A binding site built mostly of helices poses a particular chemical problem. Its backbone is largely occupied with its own hydrogen bonds, so a partner must contend with the side chains, and here these mix hydrocarbon with acidic, basic and amide groups. The target is a hemerythrin-like domain-containing protein from an unclassified Microbulbifer, possibly one domain of it, and the binder is an antibody Fv. All structures and binding effects described here are computed, and none is measured.

Target sequence: MDQDIKSQLRIIFRKSEEVFGAENSLGTPDLLPFCNSILELYKAASDMHMEFEEAFIEDFDIHKECTWELAQVCMYHLRLPKYKTHLEKRLKEARSAPDWRAIPVIEHILNAYEDPWKDKEMFYDTNS

Starting design: VH: EVQLVESGGGLVQPGGSLRLSCATSGYTLSNSSMHWMRQAPGKGLEWVAGINVDSGITSYADSVKGRFTISVDKSKNTLYLQMNSLRAEDTAVYYCARQRLYVPIRDSSPAFVWGQGTLVTVSS VL: DIQMTQSPSSLSASVGDRVTITCRASQDVLVGLNWYQQKPGKAPKLLIYYLFIRASGVPSRFSGSGSGTDYTLTISSLQPEDFATYYCQQWYGLPWTFGAGTKVEIK

This is the structural model for those sequences.
């Protein structure tokens, strides 16, 4: 049961990366259908929200299939608490290393938990 | 409860016109695309037309372009399909459907909703 | 236009069988794929949307999957009420397009 959710999330992550990385990509608006898919799955699987936490954490640490832009817009809506705590730990580690590439990635995702989310217009406030 | 109810179907001669309505209840039409599909007797499903409710952008299947017009009246929560220059091959059950475009966590409406259909028969 | 090639066009099966229905898209439709069940004289009933997600009230024996441009509906243990025609639909691009249907009949 929990592997079905994690497997489904990984498929969504991979498909989103293929679209977002393509030469003809429209940028962050191209990620909205994938965010919608994840949100619909989350709502449908109300008893499996821990599996979502684990999938995002495992992706950040191991699989690296979810772009940080997709993670960001997903967390604006989902605000997964264990994922947040995990990223705060990883941010502390990245600052100590230092890991200059990881720091802005983690900070952007964590900013989606803030009110207001300063990057919201990159996803939702387009003229398209 | 979100419901879509089609009306306006009936018997019409070739070259005639009909206007289909799709009344929505239990939800406003914002954050939606609205669509018409049809199914000819004994056949599969075919998309006919769509409209993004917020932007007003419309699209049509090639088989109906120039003859059919999709529109929405937000104040009445009603979708329309004006069908002109009807042909025998337009005979079908016509369904309306709503697609929610993006998903706020707090929105409990279904992602996709279909109506029950209304029969249009184009015959001499 | 995105072509949806559905196979098989029909199949015969017994109660309890595992049934697999496939749609092949002429291009990757990403997450924009739904499955419908239709019984004679009835409107199509949404089963699966966004590739994987069961609509409200749909039994867990129904599941959707996708690999490349191949999309699959699986019924893990066929029940008497599952004898119907099944359609895939892509909504990634306009026009929306449907597979030709798979009629599941009692053996």
């Amino acid at each position: 049961m929990d592997q079905d959710i994690k497997s489904q999330l990984r498929i969504i992550f991979r498909k989103s990366e293929e679209v977002f990385g393509a030469e003809n990509s429209l940028g962050t608006p191209d990620l909205l259908p994938f965010c919608n898919s994840i949100l619909e799955l989350y709502k449908a699987a109300s008893d499996m929200h821990m599996e979502f936490e684990e999938a995002f954490i495992e992706d950040f640490d191991i699989h690296k299939e979810c772009t940080w832009e997709l993670a960001q817009v997903c967390m604006y809506h989902l605000r997964l608490p264990k994922y947040k705590t995990h990223l705060e730990k990883r941010l502390k580690e990245a600052r100590s290393a230092p890991d200059w590439r990881a720091i802005p990635v983690i900070e952007h995702i964590l900013n989606a938990y803030e009110d207001p989310w300063k990057d919201k217009e990159m996803f939702y406030d387009t003229n398209s | 409860e979100v419901q879509l109810v089609e009306s306006g179907g009936g018997l019409v001669q070739p070259g005639g016109s009909l206007r289909l309505s799709c009344a929505t209840s239990g939800y406003t039409l914002s954050n939606s695309s609205m669509h018409w599909m049809r199914q000819a007797p004994g056949k599969g499903l075919e998309w006919v037309a769509g409209i993004n409710v917020d932007s007003g952008i419309t699209s049509y299947a090639d088989s109906v372009k120039g003859r059919f017009t999709i529109s929405v009246d937000k104040s009445k929560n009603t979708l329309y399909l004006q069908m002109n220059s009807l042909r025998a091959e337009d005979t079908a059950v016509y369904y309306c459907a709503r697609q929610r475009l993006y998903v706020p966590i707090r929105d409990s409406s279904p992602a996709f909703v279909w109506g029950q259909g209304t029969l249009v028969t184009v015959s001499s | 236009d995105i072509q949806m090639t559905q196979s098989p066009s029909s199949l015969s099966a017994s109660v309890g069988d595992r049934v697999t229905i496939t749609c092949r898209a002429s291009q990757d439709v990403l997450v924009g794929l739904n499955w419908y069940q239709q019984k004679p004289g009835k409107a199509p009933k949404l089963l699966i949307y966004y590739l994987f997600i069961r609509a409200s009230g749909v039994p867990s024996r129904f599941s959707g999957s996708g690999s490349g441009t191949d999309y699959t509906l699986t019924i893990s243990s066929l029940q008497p009420e599952d004898f119907a025609t099944y359609y895939c639909q892509q909504w990634y691009g306009l026009p929306w397009t449907f597979g030709a249907g798979t009629k599941v009949e009692i053996k």

Numbering runs sequentially along each chain and follows no antibody convention. Each round applies an edit to the incumbent, the best design so far.

## Round 1: heavy-chain Leu101

The edit p.Leu101Gln falls in CDR-H3, where the leucine makes a backbone hydrogen bond to target Asn36. When it is introduced, the predicted complex is essentially no different, and the incumbent stands. Glutamine keeps the bond, as one might expect of a contact that does not use the side chain.

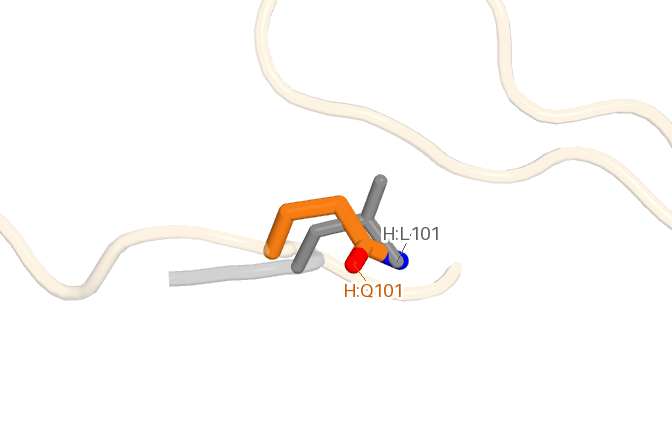
Heavy-chain p.Leu101Gln, with the old side chain gray and the new one orange; target residues, blue in these close-ups, are too distant to appear here. The close-ups each come from a single predicted structure, whose polar contacts are dashed; the description keeps to bonds found in a majority of the models.

## Round 2: heavy-chain Arg100

In CDR-H3, p.Arg100Lys replaces an arginine that forms a salt bridge with target Glu40 but lies near the like charge of target Lys43. Predicted binding increases, and the variant becomes the incumbent.

The lysine has no persistent contact of its own. However, heavy-chain Pro104 gains a backbone hydrogen bond to target Lys43, heavy-chain Ile105 meets target Tyr42, and light-chain Tyr50 hydrogen-bonds to target Asn36. Removing the broad guanidinium group may let the loop settle more favorably.

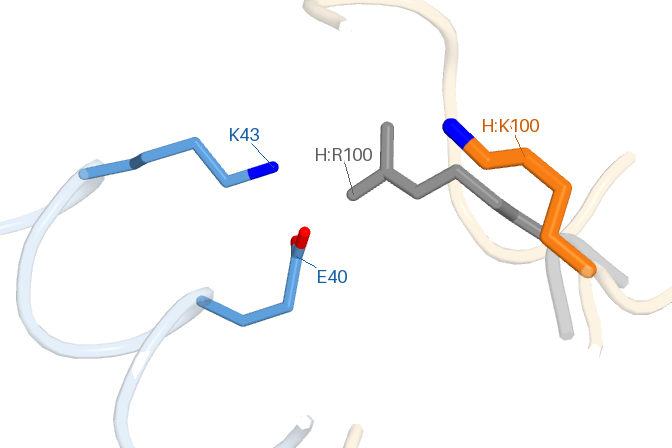
Heavy-chain p.Arg100Lys beside target Glu40 and Lys43.

## Round 3: heavy-chain Asn31

The edit p.Asn31Gly removes a CDR-H1 side chain that has no lasting contact with the target. In the model it appears to enhance binding, and it is carried forward with Lys100.

Glycine makes no contact either. Heavy-chain Lys100 now forms a salt bridge with target Glu40, and light-chain Leu51 rests against target Lys15. Meanwhile heavy-chain Val103 leaves Glu40, and the bond from light-chain Tyr50 to Asn36 disappears. The benefit is presumably indirect, perhaps arising from glycine's backbone freedom.

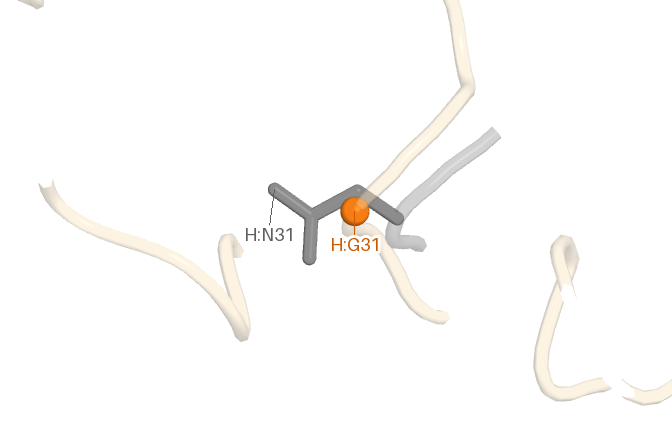
Heavy-chain p.Asn31Gly, with no target residue near enough to draw.

## Round 4: heavy-chain Tyr102

The CDR-H3 tyrosine changed by p.Tyr102His lies against target His77 and Tyr124. One would expect this variant to bind more weakly than the incumbent, and it is set aside. Histidine retains Tyr124 but loses His77, suggesting that its smaller, more polar ring covers this patch less well.

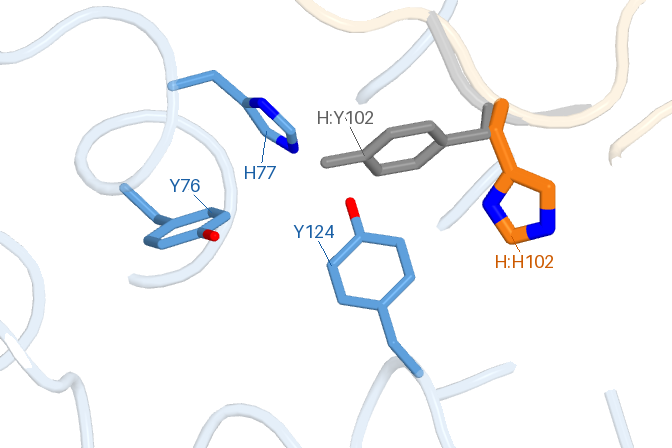
Heavy-chain p.Tyr102His with target Tyr76, His77 and Tyr124.

## Round 5: light-chain Ile53

In CDR-L2, p.Ile53Tyr replaces an isoleucine nestled against target Glu40 and Leu41. Carrying this edit, the modelled complex appears far less stable than the incumbent. The variant cannot be placed with confidence, so no new contacts can be assigned. A long, rigid phenol may simply not fit where the compact isoleucine meets the helix.

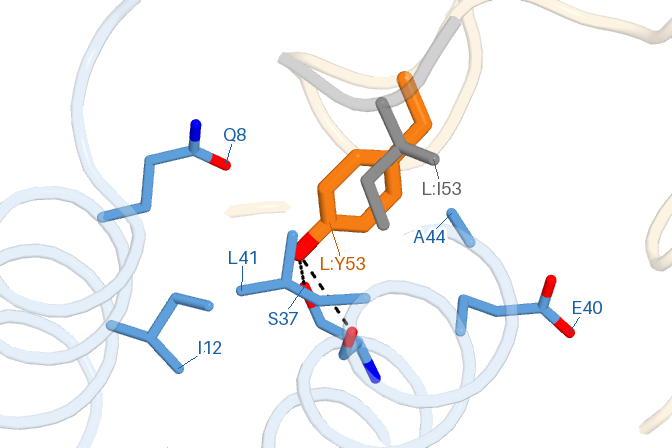
Light-chain p.Ile53Tyr among target Gln8, Ile12, Ser37, Glu40, Leu41 and Ala44.

## Round 6: light-chain Phe52

The edit p.Phe52Tyr adds a hydroxyl to the CDR-L2 ring that covers target Gln8, Ile11 and Ile12. With it, the predicted complex is much weaker, and phenylalanine stays.

Tyrosine keeps only Gln8. Light-chain Tyr50 and Leu51 also lose their packing against target Glu40 and Lys15, respectively, although heavy-chain Val103 regains Glu40. A hydroxyl is costly to bury against hydrocarbon, which may explain why the ring leaves the isoleucines.

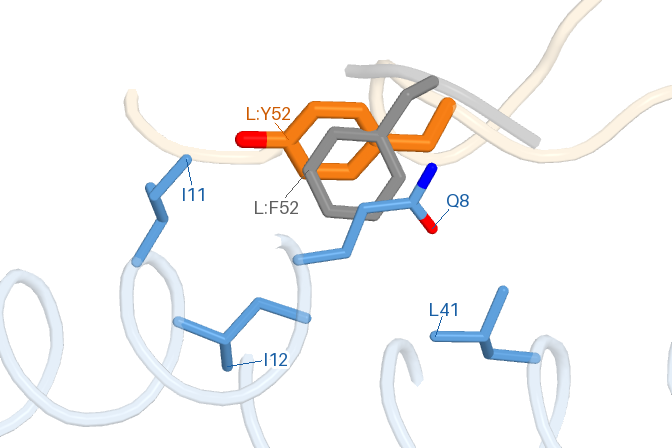
Light-chain p.Phe52Tyr with target Gln8, Ile11, Ile12 and Leu41.

## Round 7: heavy-chain Ile105

The edit p.Ile105Gln alters a CDR-H3 residue that sits among target Leu39, Tyr42, Lys43, His77 and Leu78. Predicted binding decreases, and the edit is dropped. Glutamine holds none of these contacts, and heavy-chain Pro104 loses its backbone bond to Lys43. This largely nonpolar surface probably offers an amide little in exchange for the water it must shed.

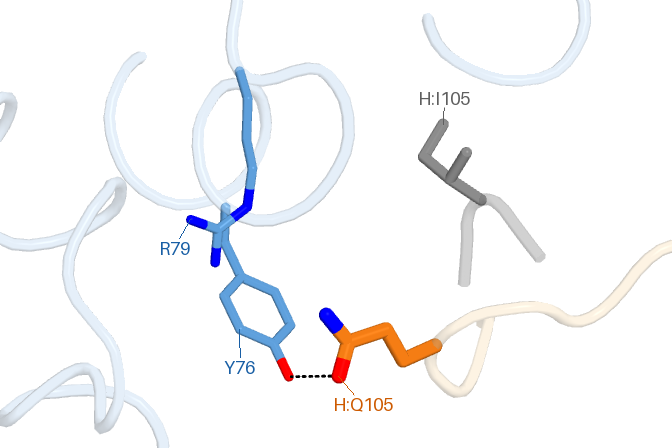
Heavy-chain p.Ile105Gln near target Tyr76 and Arg79, with the previous binder superimposed on the new pose.

## Round 8: light-chain Asp28

In CDR-L1, p.Asp28Glu lengthens an acid that pairs with target Lys15 while lying close to target Glu18. The edit appears to impair modelled binding and is not kept.

Both the salt bridge and the nearby like charge persist. Light-chain Leu51 loses Lys15, and heavy-chain Val103 gains target Glu40. These shifts do not clearly explain the result, though a more flexible side chain may cost more to immobilize.

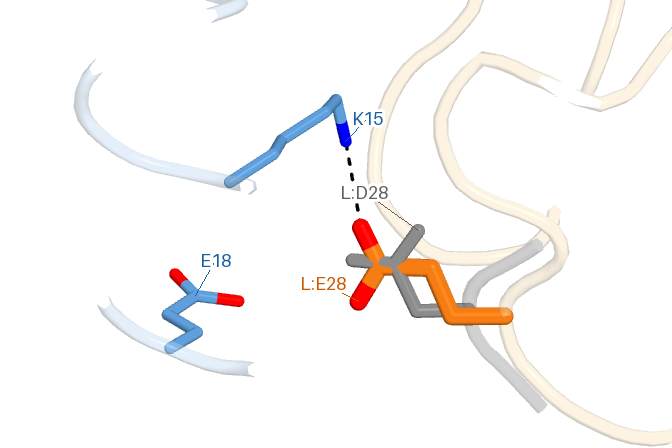
Light-chain p.Asp28Glu with target Lys15 and Glu18.

## Round 9: heavy-chain Pro104

The edit p.Pro104Asp replaces the CDR-H3 proline whose backbone hydrogen-bonds to target Lys43. This variant is expected to bind more tightly, and it becomes the incumbent, retaining Lys100 and Gly31.

Aspartate only grazes target Lys43 and His77, and the bond is lost, as is the contact of heavy-chain Ile105 with target Tyr42. In return, heavy-chain Val103 gains a backbone bond to target Asn36 and packing against Glu40. Release of the proline's constraint may reseat the loop. Attraction to Lys43 could contribute, but no salt bridge is seen.

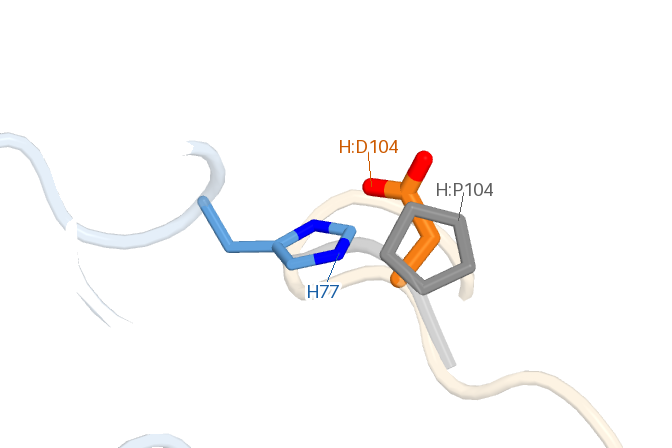
Heavy-chain p.Pro104Asp near target His77.

## Round 10: light-chain Phe52

The edit p.Phe52Ile puts a branched aliphatic group in place of the ring over target Gln8, Ile11 and Ile12. The computed complex appears less stable than the incumbent, which is retained.

Isoleucine reaches the same residues, but its neighbors shift. Light-chain Tyr50 trades target Glu40 for Pro33, and target Ser37 passes from light-chain Val31 to Ile53. Taken with the tyrosine variant, this suggests that the patch prefers a side chain both flat and nonpolar.

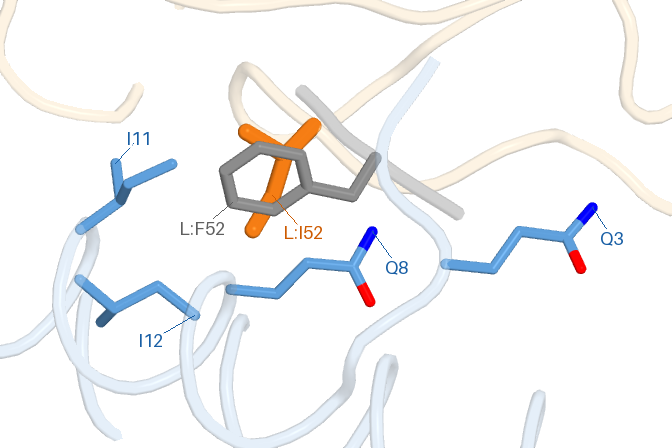
Light-chain p.Phe52Ile with target Gln3, Gln8, Ile11 and Ile12.

## Round 11: heavy-chain Val103

In CDR-H3, p.Val103Ile enlarges a residue that bonds to target Asn36 through its backbone and lies against Asn36, Leu39 and Glu40. When it is introduced, predicted binding is about the same, so valine remains. Isoleucine preserves these contacts, and heavy-chain Ile105 picks up target Leu78. The extra carbon seems to be accommodated without clear benefit.

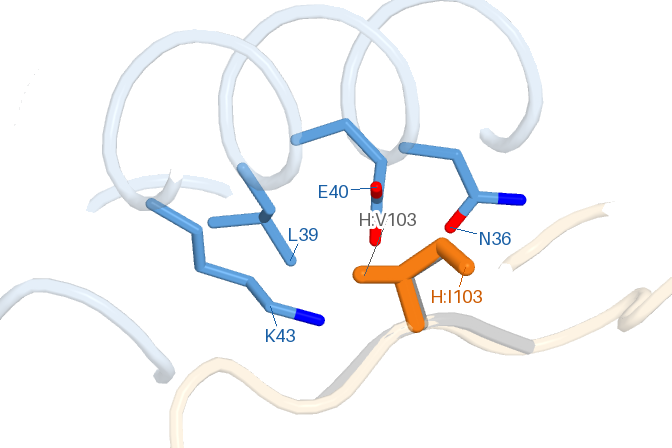
Heavy-chain p.Val103Ile with target Asn36, Leu39, Glu40 and Lys43.

## Round 12: light-chain Tyr49

The edit p.Tyr49Val concerns a framework tyrosine that both hydrogen-bonds to target Glu40 and presses against it. Computed affinity falls, and the edit is discarded. Valine, short and without a hydroxyl, makes no stable contact. A new backbone bond from heavy-chain Asp104 to target Lys43 apparently fails to compensate.

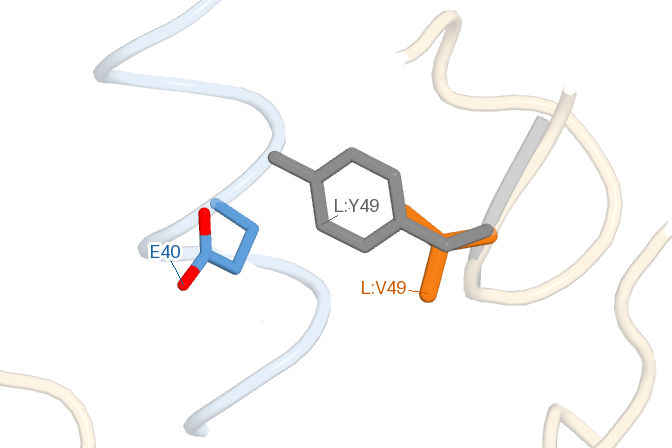
Light-chain p.Tyr49Val beside target Glu40.

## Round 13: heavy-chain Tyr102

The edit p.Tyr102Phe removes the hydroxyl from a ring that now touches target Leu32 and Tyr124. It appears to leave modelled binding largely unaffected, and the incumbent stands. Phenylalanine keeps only Tyr124, as histidine does, so the contacts alone do not explain their different outcomes. The six-membered ring probably matters more than the hydroxyl.

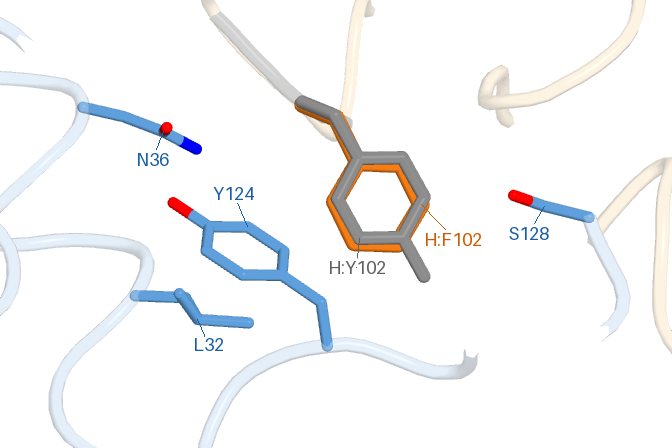
Heavy-chain p.Tyr102Phe with target Leu32, Asn36, Tyr124 and Ser128.

## Round 14: light-chain Asp28

The edit p.Asp28Pro removes the acid that pairs with target Lys15 near Glu18. One would expect weaker binding than the incumbent's, and aspartate stays.

Proline has no sustained contact. Light-chain Val31 loses target Ile12, light-chain Phe52 exchanges target Ile11 for Leu41, and heavy-chain Ile105 gains target Tyr42 and Leu78. The missing salt bridge is a plausible cause, but glutamate keeps it and also fares worse, so local geometry probably counts too.

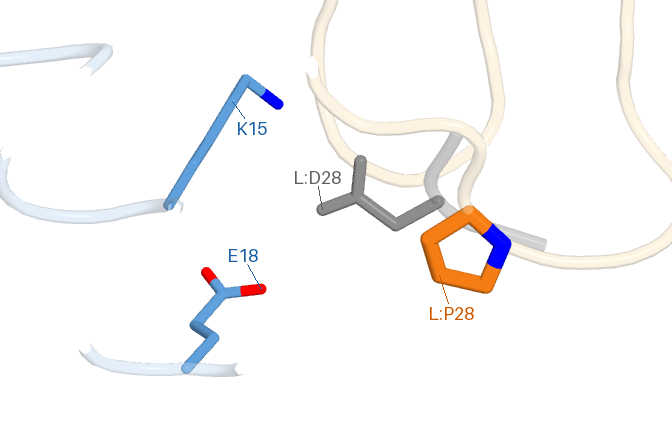
Light-chain p.Asp28Pro with target Lys15 and Glu18.

## What the predictions favor

The best design is that of round 9, carrying heavy-chain p.Asn31Gly, p.Arg100Lys and p.Pro104Asp. Its interface is modelled with confidence, and it is predicted to bind far better than the starting design.

Final design: VH: EVQLVESGGGLVQPGGSLRLSCATSGYTLSGSSMHWMRQAPGKGLEWVAGINVDSGITSYADSVKGRFTISVDKSKNTLYLQMNSLRAEDTAVYYCARQKLYVDIRDSSPAFVWGQGTLVTVSS VL: DIQMTQSPSSLSASVGDRVTITCRASQDVLVGLNWYQQKPGKAPKLLIYYLFIRASGVPSRFSGSGSGTDYTLTISSLQPEDFATYYCQQWYGLPWTFGAGTKVEIK

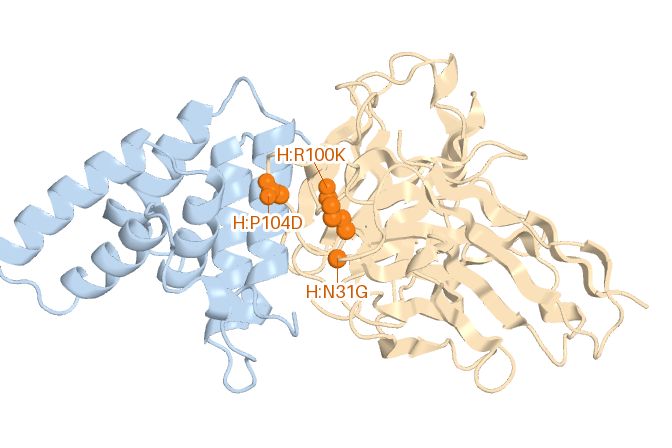
The final complex, with the target pale blue, the binder pale orange and side chains that differ from the start as orange spheres.

The predicted gains seem indirect, since none of the new residues ends with a firm favorable contact. Even the Lys100 salt bridge is absent from the final model, where that lysine lies near target Lys43.

On the light chain, the predictions favor phenylalanine at 52 over target Ile11 and Ile12, compact isoleucine at 53 against Leu41, tyrosine at 49 for Glu40, and the short acid at 28 for Lys15. The unedited Leu30, Val31 and Tyr50 extend this surface. On the heavy chain, they favor a six-membered aromatic ring at 102 against target Tyr124, valine or isoleucine at 103, and a nonpolar side chain at 105 against Leu39 and Lys43. The backbone of 101 and 103 engages target Asn36, and that of 107 engages Lys43.

The changes to avoid are added polarity at heavy-chain 102 and 105, loss of the ring at light-chain 49 or 52, glutamate or proline at light-chain 28 and, above all, tyrosine at light-chain 52 or 53.